Nanobody design against dihydroxyacetone kinase subunit L from Actinomyces

Target sequence: MLTTDTLSEVLTSISAVMTSNRDYLVRLDQVGGDGDLGVSMDDGFAAVADYLGSREPKDLGQAFRQAARVLNEAAPSSLGTILSFGLMGMARSLRGVTEADLSRTTEALRAGTQTIMARAECAPGEKTLLDALLPAVQALEEAVGAVAPPRAAEDTEDTQRAGEPLLREEHPWALAETVPVEVGEGQPRTADPMTADLVTAALGRAARAAAAGSAATRQMRAVHGRAAYSADRSVGALDGGAEVGRLIFEGILAWRTARSGRTGQE

Starting nanobody: QVQLQESGGGLVQAGGSLRLSCAASAAGLTIYYMGWYRQAPGKERAAAAAAGSGGATIAADSVKGRFTISRDNAKNTVYLQMNSLKPEDTAVYYCAAEVLESPLRLYWGQGTQVTVSS

The predicted pose of the binder on its target:
């Protein structure tokens, strides 16, 4: 259940992820950028987490609107602006909402991505943040039953060497997808461990979808920003914005698995 | 190409402790999750614990509270602190790392033996 308090916790987790990956993002940005990605994301998310940790917004709409403003001020970069568009889209979607379940939060995330596409005039496949965010949102929508799973080809065994892709249910770290957690999502005949598993599993699938989307940017040509001036040279490198999108979902998952791990006390 | 170097295995009495480490060399590739599987004699290899670059940690129920995984992103190194060891923890422990390739790929270490005696 997303509330203004749990949003503050999630943003603190995302801030910690940006801090621990600051130097990585700086190095990544040196290929096609001006080297400020890691610094701006670290500073921006730290400012957001500090601000919302000391505030009591009346609802999620206000919380996300405050987050958008603070991020835009603390990370005044192209990516900071794009992320602020997304946070504003979420704010509009969650106007007046004090508690949002996974289904409602997923709707807000979709609205955020739509705002990014409209305001930044970008689309999937253009080597941007969207290439991580859209697969993650799609995975969440599938998990909550909002859309039918795509008829994507399931990878099968074409080699038996190290590095083989695995089926979704055979994820090497599937422990995160099977941990029972209590979640109020409708009331089926078996709401107990199944509904708890569904939230953690959905966030795990979303984080993995974001990672796959970011990995795919390695083969894309840059269309936007500074990297577009040397788009051919950008091929072979992960997109910095897509990596930030991946790390955002890693931070959300880290927050969720820390809650699940506390059922037995650490 | 990704290579994983494990260390820290050995023989220990029940109730004792060991610390495993695994350093990855990834040559310009980005490591997603890395952690440990274990394979006890006569059993299938099973995931024990893993850590993501974003701080998410995962541990099997059988080791929760006893094993703690940590990760140093700057060194591409993961550590498994194993406390309160039991004879049933006896296994070959394999480091594993996921790499952000398309599709994602999993790489394995050579394994290190952990033996817990009564």
């Amino acid at each position: 259940m997303l509330t203004t308090d749990t949003l503050s916790e999630v943003l603190t987790s995302i801030s910690a992820v940006m801090t621990s990956n600051r130097d990585y993002l700086v190095r990544l940005d040196q290929v096609g950028g001006d080297g400020d990605l890691g610094v701006s994301m670290d500073d921006g998310f730290a400012a957001v987490a500090d601000y919302l940790g000391s505030r009591e917004p009346k609802d999620l709409g206000q919380a996300f609107r405050q987050a958008a403003r603070v991020l835009n001020e603390a990370a005044p970069s192209s990516l900071g602006t794009i992320l602020s568009f997304g946070l504003m889209g979420m704010a509009r979607s969650l106007r007046g909402v004090t508690e949002a379940d996974l289904s409602r939060t997923t709707e807000a995330l979709r609205a955020g991505t739509q705002t990014i596409m409209a305001r930044a005039e970008c689309a999937p496949g253009e080597k941007t943040l969207l290439d991580a965010l859209l697969p993650a949102v799609q995975a969440l929508e599938e998990a909550v039953g909002a859309v039918a799973p795509p008829r994507a080809a399931e990878d099968t065994e074409d080699t038996q060497r190290a590095g083989e892709p695995l089926l979704r249910e055979e994820h090497p770290w599937a422990l995160a997808e099977t941990v029972p957690v209590e979640v109020g999502e409708g009331q089926p005949r078996t709401a107990d461990p199944m509904t708890a598993d569904l939230v953690t599993a959905a966030l795990g699938r979303a984080a993995r979808a974001a990672a796959a989307g970011s990995a795919a940017t390695r083969q894309m040509r840059a269309v936007h920003g500074r990297a577009a001036y040397s788009a051919d040279r950008s091929v072979g490198a992960l997109d910095g914005g897509a990596e930030v999108g991946r790390l955002i979902f890693e931070g959300i998952l880290a927050w969720r698995t820390a809650r699940s791990g506390r059922t037995g006390q650490e | 190409q990704v290579q994983l170097q494990e260390s820290g295995g050995g023989l220990v009495q029940a109730g004792g402790s060991l610390r495993l480490s695994c350093a990855a060399s990834a040559a310009g590739l980005t490591i997603y999750y890395m952690g440990w599987y274990r394979q006890a004699p006569g059993k299938e290899r099973a995931a024990a614990a893993a850590a993501g670059s974003g701080g998410a940690t995962i541990a099997a129920d059988s080791v929760k509270g006893r094993f703690t995984i940590s990760r140093d992103n700057a060194k591409n190194t993961v550590y498994l602190q194993m406390n309160s060891l039991k004879p049933e923890d006896t296994a070959v422990y394999y480091c594993a790392a996921e790499v952000l390739e398309s599709p994602l790929r999993l790489y394995w270490g050579q394994g290190t033996q952990v033996t817990v005696s009564s």

The site was mostly helical, taking in target N21 and Y24, a largely nonpolar stretch around P172, W173 and L175, and a mixed surface including R208, A211, R246 and E250. Numbering runs sequentially along each chain, not by an antibody scheme, and residues belong to the binder unless marked as the target's. All structures and outcomes here were computed, and none was measured at the bench.

Round 1. Y32->L in CDR1 and L104->D in CDR3 were evaluated together. Y32 had touched target A211 and hydrogen-bonded to target E250, while L104 lay against target R208. This binder was predicted to bind far more weakly than the starting design, which remained the current lead. In a shifted pose, L32 met target Y24, D104 had no stable partner, and E98 lost its salt bridge to target R208. Either substitution could have been responsible.

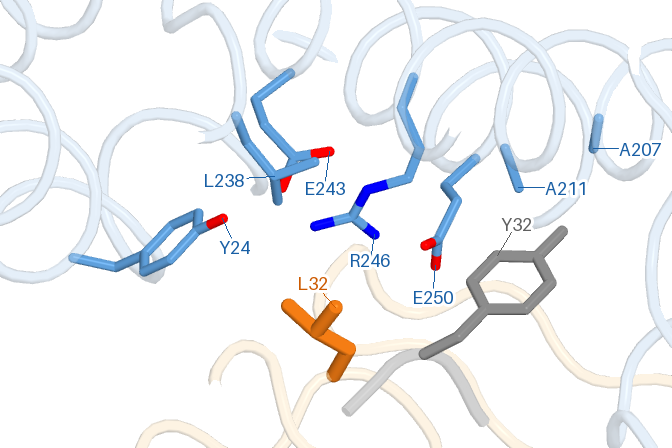
Y32->L, with the old side chain in gray, the new one in orange, and target residues including Y24, A211 and E250 in blue. Only one of the repeated predictions is pictured each time, with dashes for its possible hydrogen bonds; a bond that most other predictions lack is treated as absent in the text.

Round 2. E98->D shortened a CDR3 residue that touched target P172, hydrogen-bonded to target W173 and paired with target R208. Predicted binding deteriorated sharply. D98 kept only the salt bridge, and the binder moved, suggesting that the charge was insufficient without glutamate's reach.

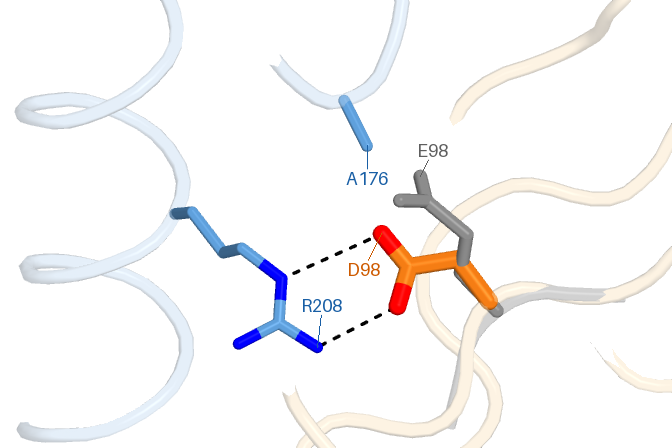
E98->D near target A176 and R208, with the earlier binder superimposed on the new pose.

Round 3. E98->Q put a neutral amide in place of the same acid, beside target P172, W173 and R208. Of the two designs, the current lead was by far the better predicted binder. The variant could not be placed reliably. Together with round 2, this suggested that both length and charge mattered at this stage.

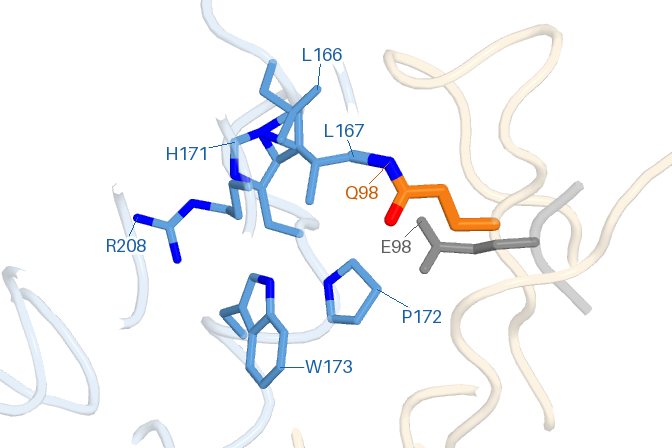
E98->Q with target P172, W173 and R208.

Round 4. G54->R added a long, positive side chain in CDR2, where glycine had only grazed target V17, E250 and A254. The variant was expected to bind far less avidly than the current lead. It docked differently, with R54 engaging target E121, E126 and H224. Arginine probably fitted poorly at the original site, and its new salt bridge did not compensate.

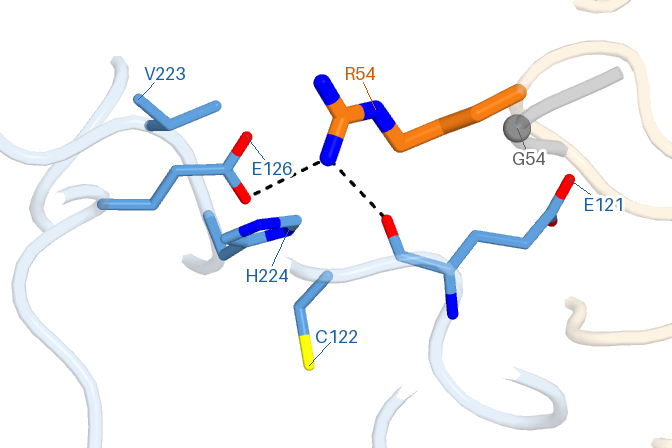
G54->R near target E121, E126 and H224, with the earlier binder superimposed on the new pose.

Round 5. L100->P and Y107->F both altered CDR3. L100 had rested on target A211, L238 and R246, while Y107 skimmed target A162 and G163. Following these substitutions, modelled binding was enhanced, and the variant became the current lead. P100 sat against target A215 and L238, and its backbone hydrogen-bonded to target R218. Y32 switched its hydrogen bond from target E250 to E243, and T30 reached target L238. Proline may have stiffened the loop in a useful shape. F107 made no lasting contact, but its contribution was not separated.

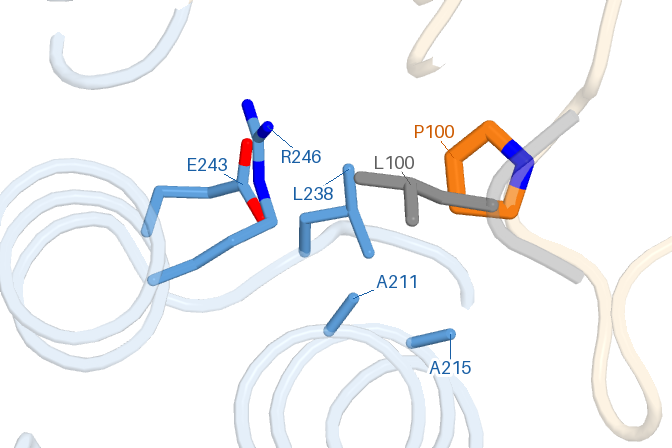
L100->P with target A211, A215, L238 and R246.

Round 6. Y33->D in CDR1 came with A56->D in CDR2. Y33 had leaned on target W173, and A56 had touched target E250, L253 and A254, with a backbone hydrogen bond to the glutamate. In silico, the pair lowered affinity greatly. No dependable pose emerged. Placing acids beside nonpolar residues and target E250 was plausibly costly, though neither could be blamed alone.

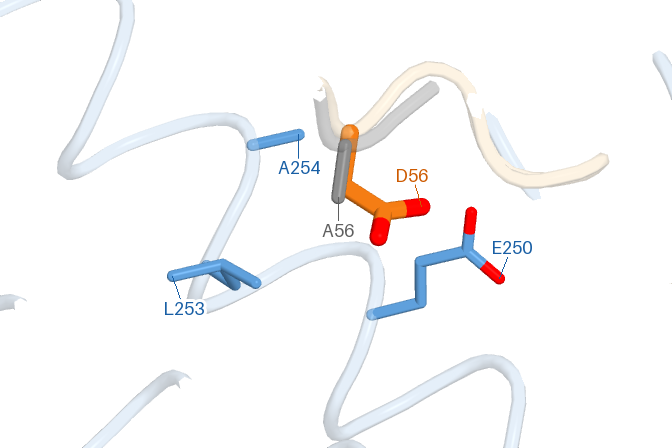
A56->D near target E250, L253 and A254, with the variant overlaid on the earlier pose.

Round 7. Y33->A trimmed the tyrosine lying on target W173 to a methyl group. This binder was predicted to bind more strongly than the current lead and replaced it. A33 and A50 now touched target P172, I58 reached target W173, and the T57 backbone hydrogen-bonded to target T257, although T30 lost its hydrogen bond to target Y24. Removing the ring apparently let CDR2 settle closer.

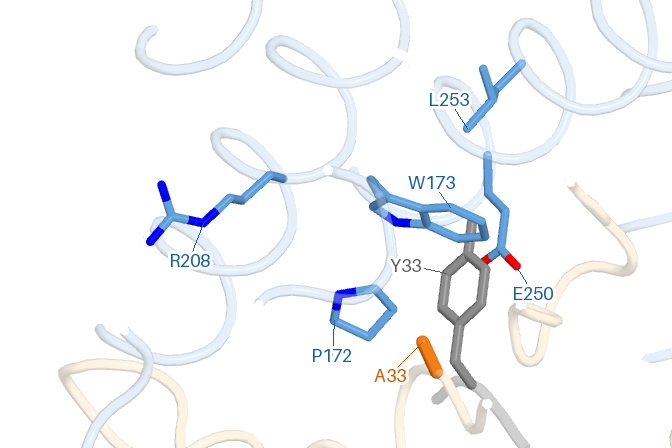
Y33->A with target P172, W173 and E250.

Round 8. I58->R replaced a CDR2 side chain nestled against target W173, L175 and A176. Computed binding deteriorated. The pose shifted, and R58 lost target L175 while keeping the other partners. A branched hydrocarbon seemed to suit this nonpolar patch better than a flexible, charged chain.

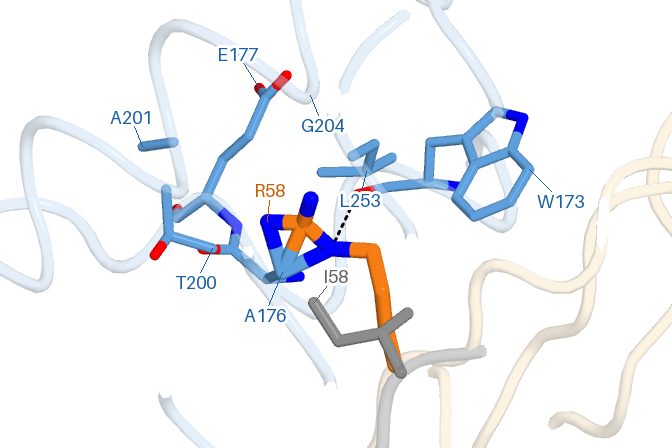
I58->R with target W173, A176 and E177.

Round 9. G54->F placed a ring where glycine's backbone had hydrogen-bonded to target E250. Between the variant and the current lead, the prediction favored the lead. F54 touched target A16, V17 and S20, but that hydrogen bond disappeared, as did one from the S53 backbone to target N21. The added bulk probably displaced the CDR2 backbone.

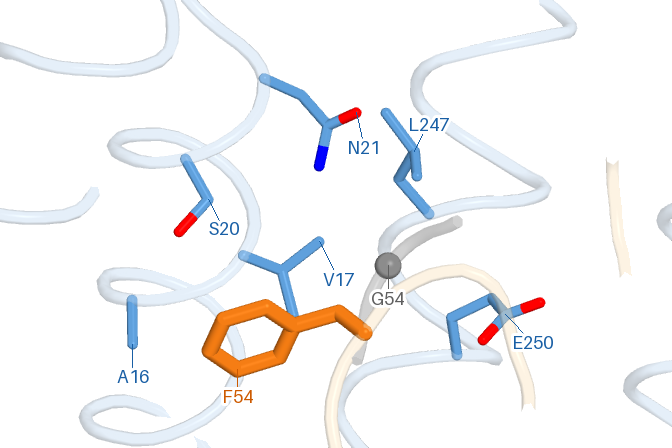
G54->F with target A16, V17, S20, N21 and E250.

Round 10. Y32->G removed a side chain that contacted target A211, E243 and R246 and hydrogen-bonded to the glutamate. The variant was expected to bind much less avidly than the current lead. Its position on the target was uncertain. Losing the ring and hydroxyl, perhaps along with a loosening of CDR1, was the likely cause.

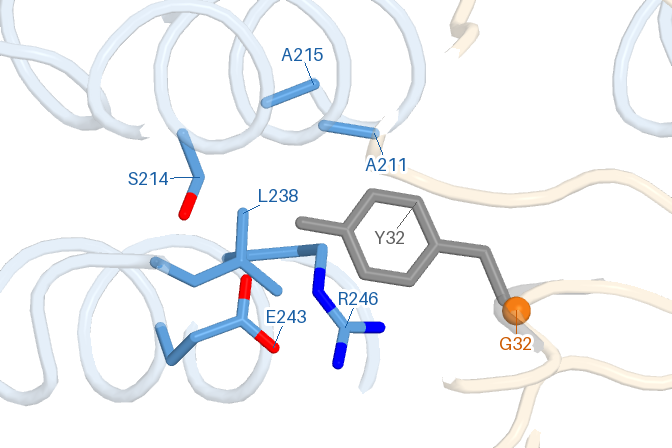
Y32->G near target A211, E243 and R246, with the variant overlaid on the earlier pose.

Round 11. A51->F enlarged a CDR2 residue that only brushed target W173. Following the substitution, predicted binding was greatly reduced. There was no trustworthy pose whose contacts could explain this, though the ring may have crowded the binder's own loop.

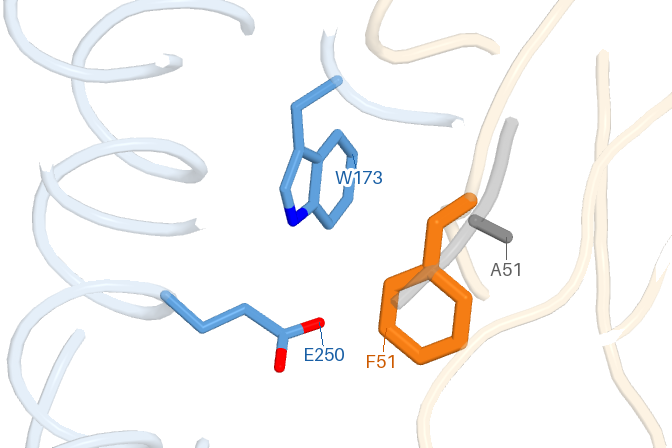
A51->F near target W173 and E250, with the variant overlaid on the earlier pose.

Round 12. A59->K changed a CDR2 residue in marginal contact with target L175. In silico, affinity was essentially unaltered, and the current lead was kept. K59 was just as peripheral, presumably leaving its charge in solvent.

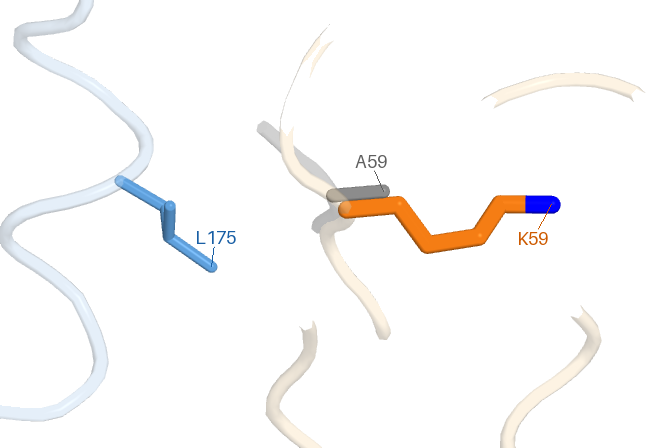
A59->K with target L175.

Round 13. P100->I replaced the proline that touched target A215 and L238 and made a backbone hydrogen bond to target R218. This binder was modelled as binding far more weakly than the current lead. I100 kept those contacts and added target R246, but the pose moved, parting Y32 from target E243 and T30 from target L238. Proline's value therefore seemed to lie in loop geometry.

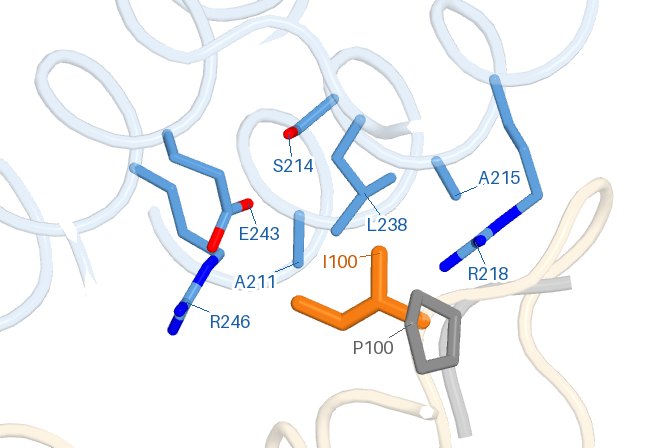
P100->I with target A215, R218, L238 and R246.

Round 14. G52->R in CDR2 was combined with E98->L. G52 had lain at the edge of target W173 and E250, and E98 by now contacted only target P172. Predicted binding deteriorated severely. The complex had no well-defined arrangement. Crowding at position 52, loss of the acid at 98, or both could have accounted for it.

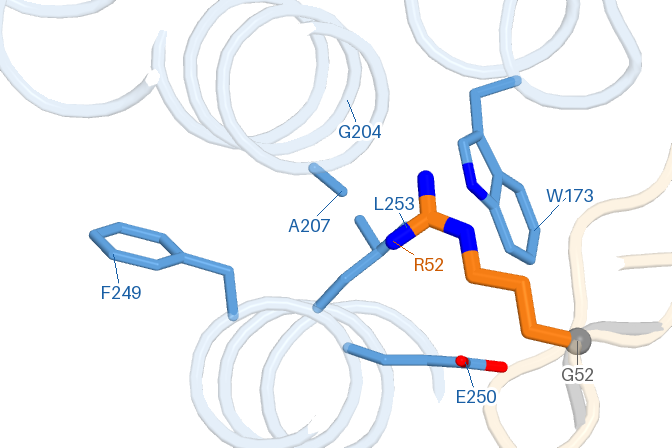
G52->R near target W173, E250 and L253, with the variant overlaid on the earlier pose.

Round 15. L106->W enlarged a CDR3 residue seated against target L166, E170 and P172. Of the two designs, the current lead was the better predicted binder. In a shifted pose, W106 made only glancing contact with target A174, L175, T178 and R208, suggesting that the indole was too large for leucine's place.

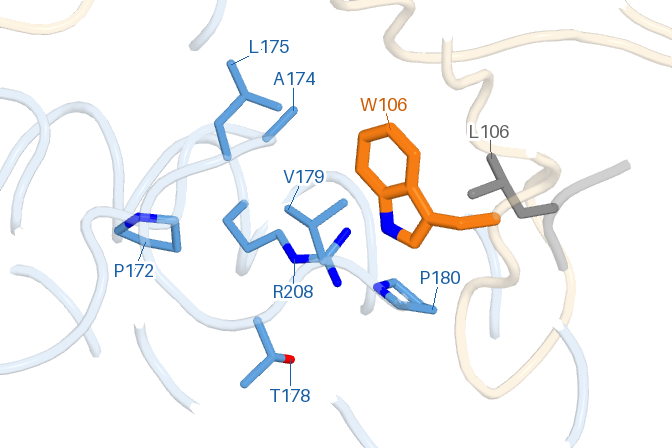
L106->W with target P172, A174, L175, T178 and R208.

The best design came from round 7 and carried Y33->A, L100->P and Y107->F. It was predicted to bind far better than the start, with a confidently modelled interface.

Final nanobody: QVQLQESGGGLVQAGGSLRLSCAASAAGLTIYAMGWYRQAPGKERAAAAAAGSGGATIAADSVKGRFTISRDNAKNTVYLQMNSLKPEDTAVYYCAAEVPESPLRLFWGQGTQVTVSS

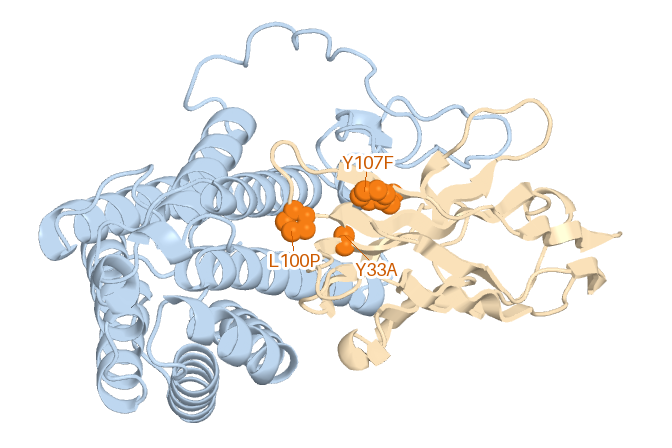
The whole final complex, with the target in pale blue, the binder in pale orange, and side chains that differ from the start as orange spheres.

For this target, the predictions favored tyrosine at binder position 32, against target A211, E243 and R246, with a small alanine at 33 beside target P172. They favored a compact CDR2, with glycine at 54 and the backbone free to hydrogen-bond to target N21, E250 and T257. Medium-sized hydrophobic side chains were preferred at 58, on target W173 and L175, and at 106, on target L166 and P172. CDR3 also did best with glutamate at 98 and with proline at 100, beside target A215, R218 and L238. Lysine was tolerated at the peripheral position 59. The predictions argued against bulk at 51, 54 or 106, arginine at 58, isoleucine at 100, stripping Y32, and shortening or neutralizing E98.